A nanobody against a phosphate ABC transporter substrate-binding protein

Our target was a phosphate ABC transporter substrate-binding protein, possibly just one domain, from an unclassified gammaproteobacterium: MLSMLFMMSVFSVVLAEPDEEDTFYIIVNKNNSIETITIGQLSRVFTKKTKKFDNGVAALPIAQRASRSVTQLFNLRVLKKNAKQLKYYWSRKMFSGSSKPPKALSSDMEVEKFVASLQNAIGYVSQLPTSTQVKVLTVEP

The starting binder was a nanobody: QVQLVESGGGLVQVGGSLRLSCVVSGSISDDYSIGWYRQAPGKRREMVADIKIDGRIKYAGSVKGRFTISRDNAKKTSYLQMNNVKPEDTGVYYCRLSFIGPYWGQGTQVTVSS

This is the structural model for those sequences.
């Protein structure tokens, strides 16, 4: 059998143990005029406490499914909420009729496509985007 | 704005030592990862050492046992102690801070001679 062939696979898995990855990227449409955003404004947009960026442009937040690790990292680092806290937040908002959670897509690719097609969309992805129709925002604490 | 200022690069002889510093300026909490990457001419930028948010330290295999990364949160500074340097350590060394997306320094040249 084959032991030498599997060394490369195991080695790759070990090296992938961390990607460099305690991070994610905020993307908007390339035609959106903003270049920077604060964590506070991100939080307000994604919790729908505001419907606009600081420059007055409409903001449409696009999330990813809760099972995605990038979503869990975004929620903790930007929203300062774990899954239980976020479920409670949205339950209260939906019960009062004031807002619903952002649309949740299933992959980085779907988020890139959606943001590429809508000037006012803002989303997060786990890898640098490949599309020239989106741009990465600088996030300021 | 968050800015990274590297210092300590220069010329060092094979087997010698060099200490790089990266000062983080700007309003930012300490819950970021910080590390060092390097790029030799014609090669991709590669990780050298990184301190994760949870305190885990990672090294590239090629530098393990020779380089030591540390950070001093009071001084907002990361250090890379480079010992027993080899010719293949030559390159531009970049400080990288990762929080939401990366922040990069401008790089400092390290040249290992003879």
């Amino acid at each position: 059998m084959l032991s030498m062939l599997f060394m490369m696979s195991v080695f790759s898995v070990v090296l992938a143990e961390p990607d460099e990855e305690d991070t994610f990227y905020i993307i908007v449409n390339k035609n959106n005029s903003i270049e920077t955003i604060t964590i506070g404004q991100l939080s307000r947009v994604f919790t729908k406490k505001t419907k606009k960026f600081d420059n007055g442009v409409a903001a449409l937040p696009i999330a990813q499914r809760a099972s995605r690790s990038v979503t869990q990292l975004f929620n903790l680092r930007v929203l300062k909420k774990n899954a239980k806290q976020l479920k409670y937040y949205w339950s209260r908002k939906m019960f009062s009729g004031s807002s619903k959670p952002p649309k949740a897509l299933s992959s980085d690719m779907e988020v890139e496509k959606f943001v590429a097609s809508l000037q006012n969309a803002i989303g997060y992805v786990s890898q640098l985007p490949t599309s020239t129709q989106v741009k990465v925002l600088t996030v300021e604490p | 704005q968050v800015q990274l200022v590297e210092s300590g690069g220069g010329l060092v002889q094979v087997g010698g030592s060099l200490r790089l510093s990266c000062v983080v300026s700007g309003s930012i909490s300490d819950d970021y990862s910080i590390g060092w990457y390097r790029q030799a001419p014609g090669k991709r930028r590669e990780m050298v050492a990184d301190i994760k948010i949870d305190g885990r330290i990672k090294y590239a295999g090629s530098v393990k046992g020779r380089f030591t990364i540390s950070r001093d949160n009071a001084k907002k500074t990361s250090y890379l102690q480079m010992n027993n340097v080899k010719p293949e350590d030559t390159g531009v060394y970049y400080c990288r801070l990762s929080f939401i997306g990366p922040y990069w320094g401008q790089g400092t040249q390290v040249t290992v001679s003879s």

The site comprised the target's acidic loop and adjoining strand from E20 to I26, helical residues around I39 and R77, and the C-terminal V139 and P141. The nanobody's CDR3 lay along target T23 to Y25, with binder I100 against target F24, I26, I39 and V139. Numbering is sequential along each chain, without an antibody scheme. Every structure and binding outcome here was predicted, with no experimental measurement behind it. Each mutant was made from the template, meaning the best design so far, and compared with it.

With G101Y, in CDR3, binding was predicted to be far poorer. The glycine had made backbone hydrogen bonds with target T23 and F24, and the mutant had no reliable pose. So close an approach probably left little room for a ring.

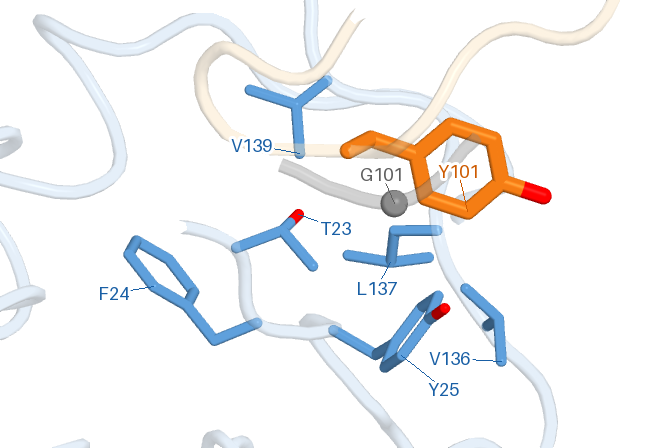
G101Y near target T23, F24 and Y25, with the old side chain gray, the new one orange and target residues blue, as in all close-ups. Each close-up shows one of several predicted models, with close polar atoms joined by dashes; the text counts only contacts that most of the models share.

The binder with G101L was expected to bind much less avidly than the template. It too could not be placed with confidence, suggesting that the difficulty extended beyond aromatic side chains.

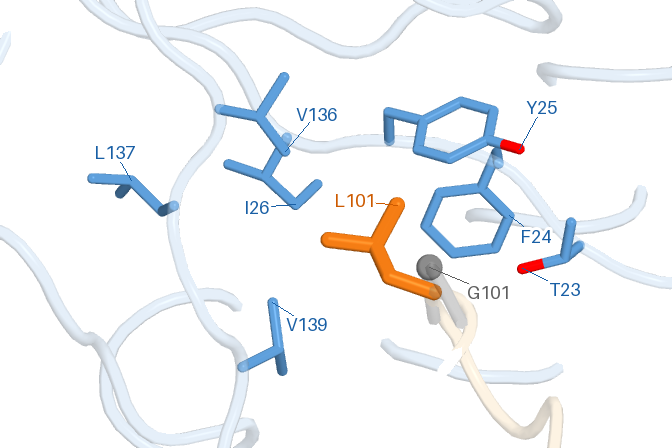
G101L laid onto the earlier pose, near target T23 to I26.

The K58H mutant, in CDR2, was judged equivalent in predicted binding. Neither lysine nor histidine touched the target consistently, so the template stayed.

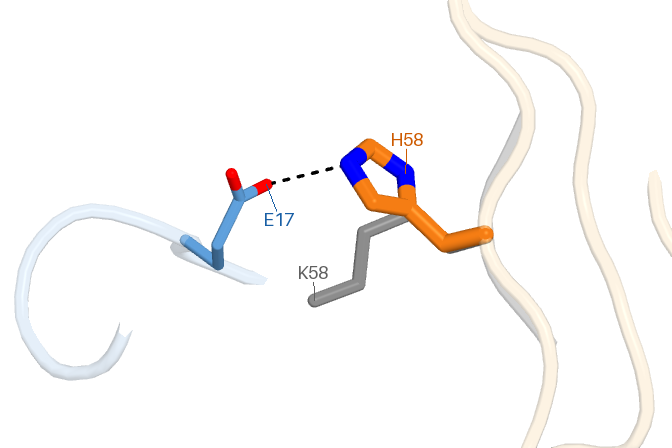
K58H near target E17, with the old binder laid onto the new pose.

Adding P102I to CDR3 made predicted binding much tighter, and this became the template. Proline had rested on target Y25, whereas isoleucine only grazed T23 and Y25. The pose shifted, binder V2 left target P141, and binder Y103 lost its hydrogen bond to target V139. These losses did not explain the gain, though removing proline's backbone constraint may have let the loop settle better.

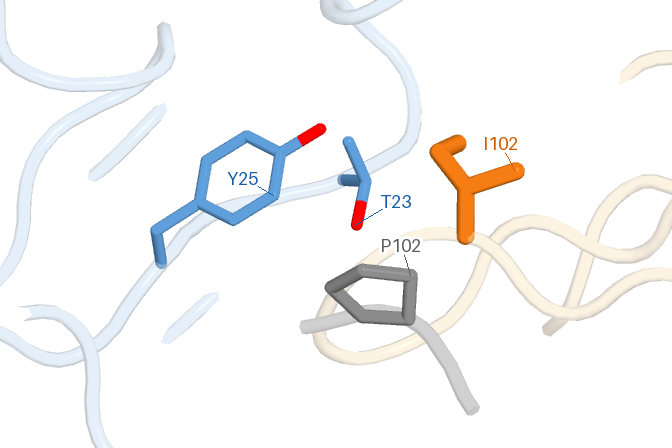
P102I beside target T23 and Y25.

All told, S33T/I53L, in CDR1 and CDR2, bound more strongly in the predictions, and both mutations were kept. Threonine lay against target D22 as serine had, while leucine kept isoleucine's backbone hydrogen bond to D22 without its packing. Binder I28 gained contact with target P141, and binder S29 a hydrogen bond to target K80. Binder D31 traded its salt bridge with target R77 for packing on L76. Neither mutation could be credited separately.

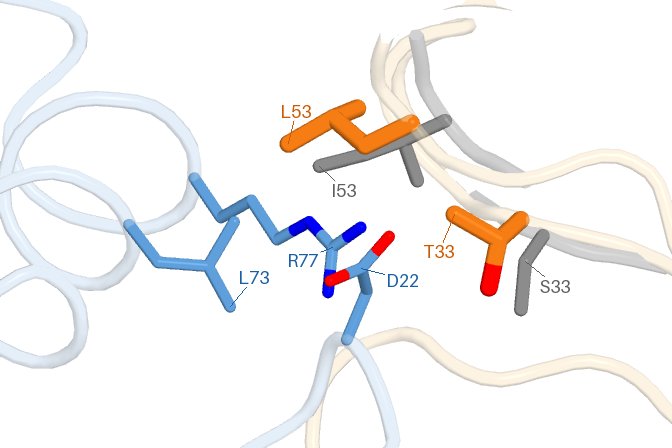
S33T/I53L with target D22, L73 and R77.

With S98M, in CDR3, binding was likely to be better, and it joined the template. Serine had only skimmed the target, but methionine packed against target D22 and T23, although binder I102 lost its packing on T23. The longer, flexible side chain plausibly filled space that serine had left open.

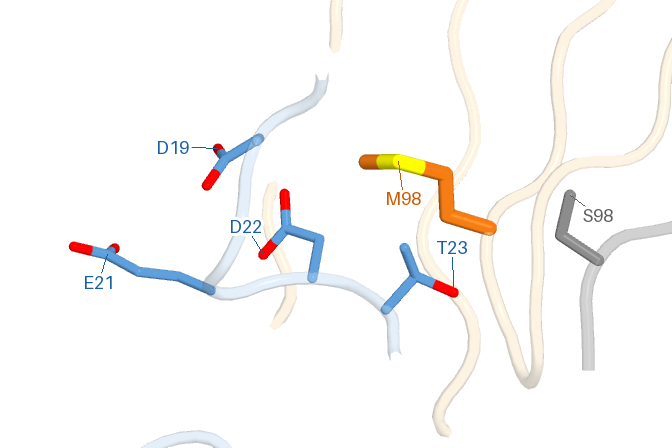
S98M beside target D19, E21, D22 and T23.

The binder with T33L was expected to bind far less avidly. Leucine still lay against target D22, and binder Y103 regained its bond to target V139, but binder D31 no longer packed on target L76 and R77. The extra bulk may have pushed CDR1 off that helix.

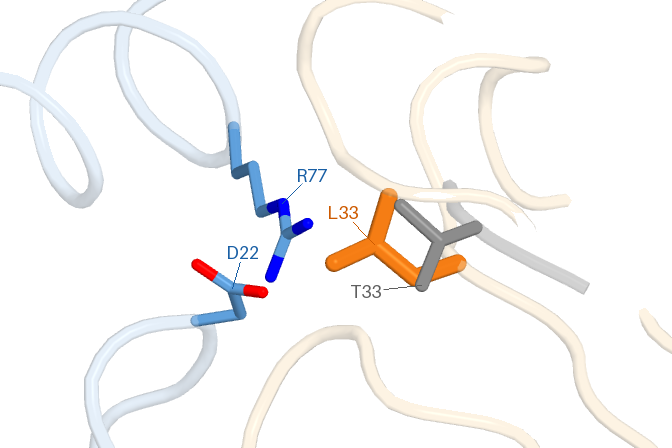
T33L with target D22 and R77.

The predicted binding of S27R, in CDR1, was about the same as the template's. Arginine, like serine, merely brushed target P141, and it was not kept.

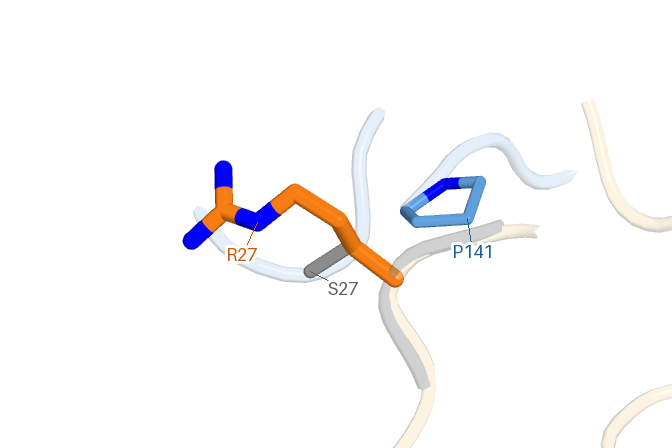
S27R near target P141.

Adding S27V made predicted binding weaker. The light touch on target P141 disappeared, as did the hydrogen bond from binder S29 to target K80. Since arginine had been tolerated, size seemed an unlikely cause; valine's branching near the backbone may have disturbed the loop.

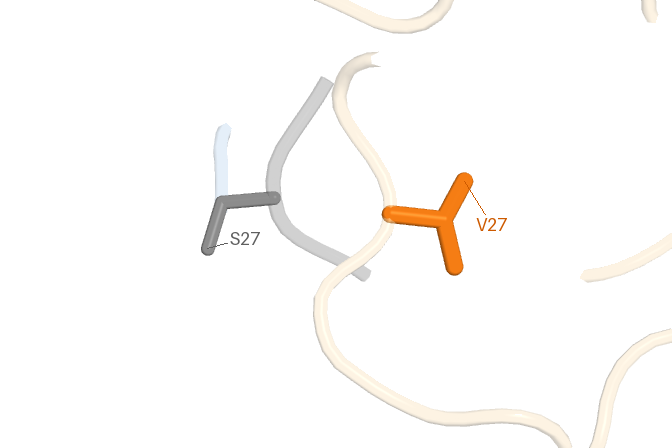
S27V, with the old binder laid onto the new pose and no target residue close enough to draw.

Overall, M98K/G101Q was computed to bind far more weakly, with no dependable pose. It replaced both the methionine against target D22 and T23 and the glycine bonded to T23 and F24. The earlier glycine mutants made position 101 a suspect, but lysine's share was unknown.

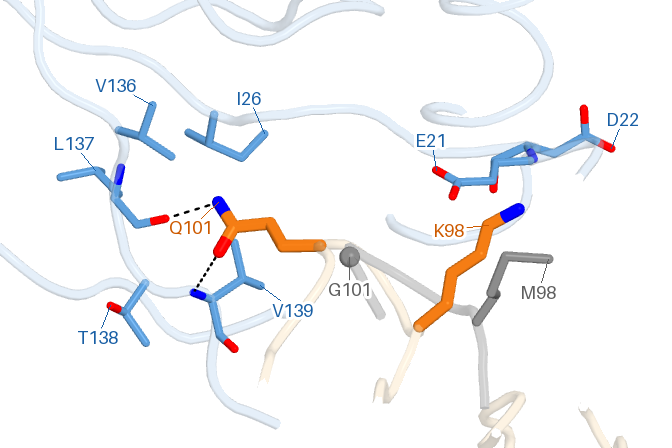
M98K/G101Q with target E21, D22, I26 and V136 to V139.

With G101D/I102T, binding was likely to be much poorer. Aspartate preserved the backbone bonds to target T23 and F24 and packed on Y25, while threonine only grazed T23. The pose shifted, and binder I28 left target P141. A side chain could thus fit at 101, perhaps at the price of moving the binder, though either mutation might have caused the decline.

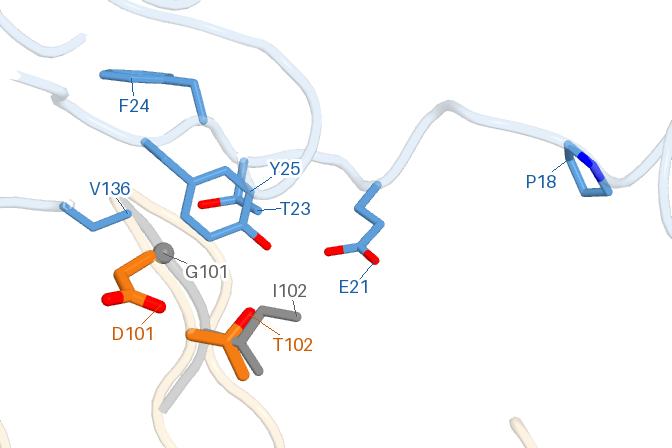
G101D/I102T near target E21, T23, F24 and Y25.

The binder with S29A/F99V was expected to bind far less avidly, and its placement was uncertain. Alanine removed the hydroxyl at a position that had bonded to target K80, and valine removed the CDR3 ring that had packed against target I39 and R77. The two effects could not be separated.

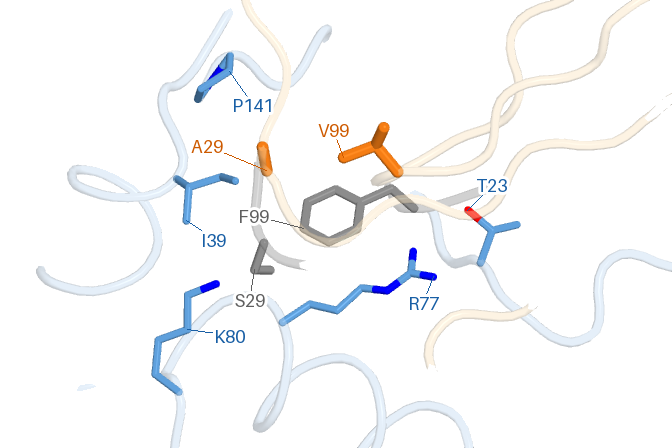
S29A/F99V with target T23, I39, R77, K80 and P141.

The S27M/F99N mutant was judged far worse in predicted binding. It adopted a different pose, with methionine making no consistent contact. Asparagine only brushed target P141, having lost phenylalanine's packing and its backbone bonds to target T23 and R77. Suspicion again fell on the missing ring, though it had not been tested alone.

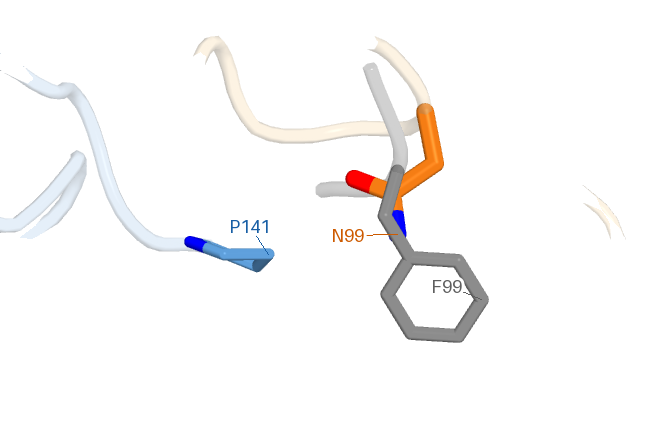
F99N near target P141, with the old binder laid onto the new pose.

Adding K52H/G101V made predicted binding much weaker and left no trustworthy pose. In CDR2, lysine had formed a salt bridge with target D22, which a mostly neutral histidine would replace poorly. Valine put bulk where glycine had met the target backbone. Either could have mattered.

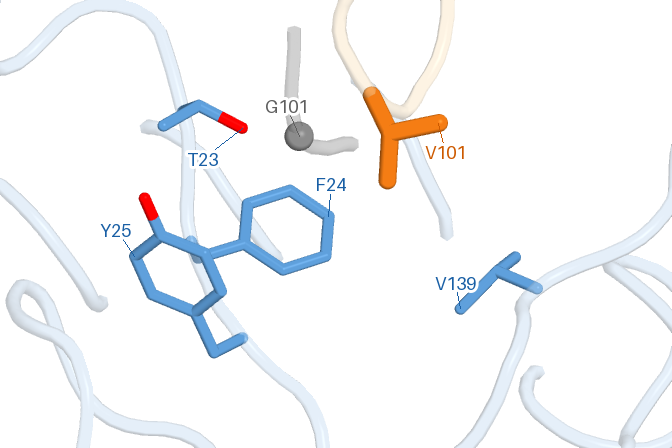
G101V beside target T23, F24, Y25 and V139.

On balance, D31A, in CDR1, was predicted to bind more strongly, and it was carried forward. Alanine kept the packing on target L76 and the backbone hydrogen bond to R77, giving up the packing on R77. The aspartate had already lost its salt bridge, so removing an unpaired charge beside a leucine may have helped. The bond from binder S29 to target K80 also vanished, which suggested it was dispensable.

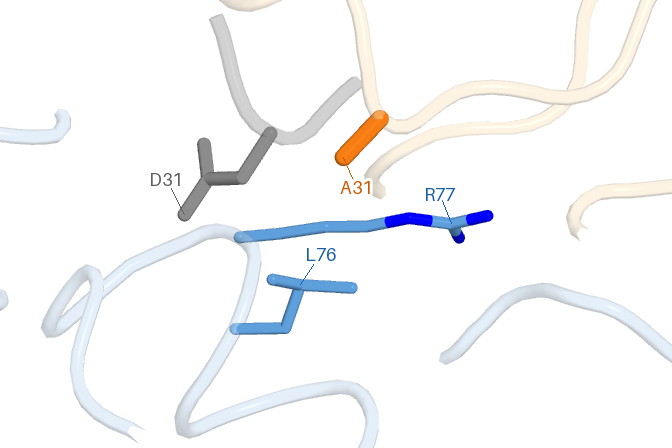
D31A beside target L76 and R77.

With I100Q, in CDR3, binding was likely to be far poorer, and no convincing pose emerged. Isoleucine had nestled against target F24, I39 and V139, a hydrophobic patch that probably offered a polar amide little compensation for shedding its water.

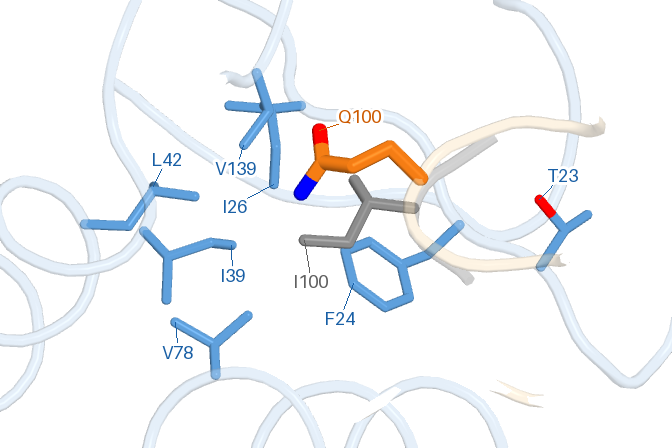
I100Q among target F24, I26, I39, L42, V78 and V139.

The binder with F99Q was expected to bind much less avidly. Glutamine retained the backbone bonds to target T23 and R77 but not the packing on R77. Binder I28 gained contact with target I39, and binder T33 a hydrogen bond to target D22. However, binder V2, A31 and I100 lost their packing on target P141, L76 and I39, respectively. This single mutation suggested that the ring helped seat the surrounding interface.

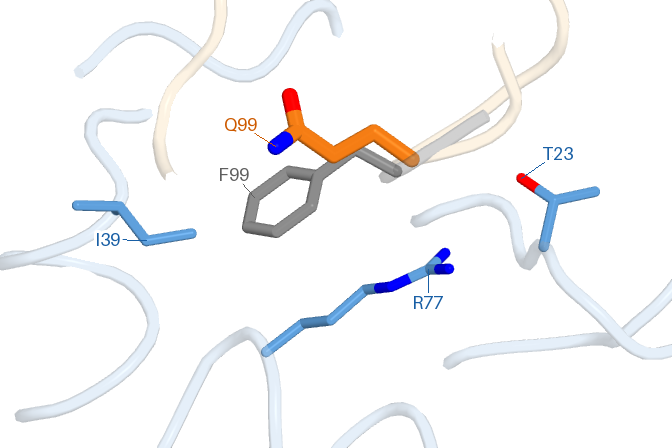
F99Q with target T23, I39 and R77.

The best design therefore carried D31A/S33T/I53L/S98M/P102I. It had a confidently modelled interface and was predicted to bind far better than the starting nanobody: QVQLVESGGGLVQVGGSLRLSCVVSGSISDAYTIGWYRQAPGKRREMVADIKLDGRIKYAGSVKGRFTISRDNAKKTSYLQMNNVKPEDTGVYYCRLMFIGIYWGQGTQVTVSS

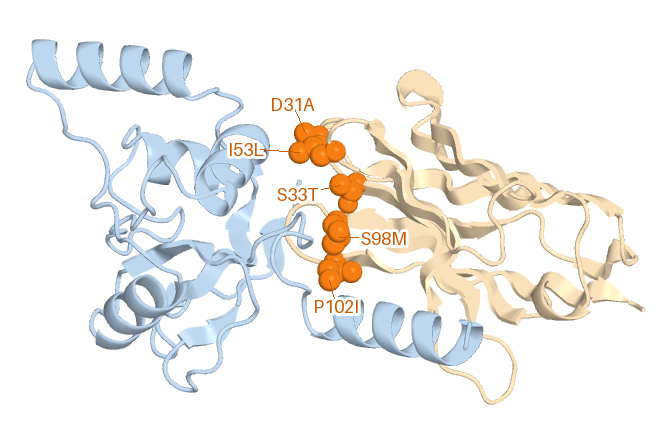
The final complex, with the target pale blue, the binder pale orange and side chains that differ from the start as orange spheres.

For this target, the predictions favored a binder anchored by CDR3. That meant methionine at 98 against target D22 and T23, phenylalanine at 99 against target R77, hydrophobic isoleucine at 100 against target F24, I39 and V139, and glycine at 101 bonded to the target backbone. Isoleucine was preferred to proline at 102 despite making little contact. Around this core, they favored a small, uncharged residue at 31 against target L76 and a compact one at 33 against target D22, with binder V2 and I28 resting on target P141. They argued against replacing G101, putting polar amides at 99 or 100, adding leucine's bulk at 33, or placing valine at 27.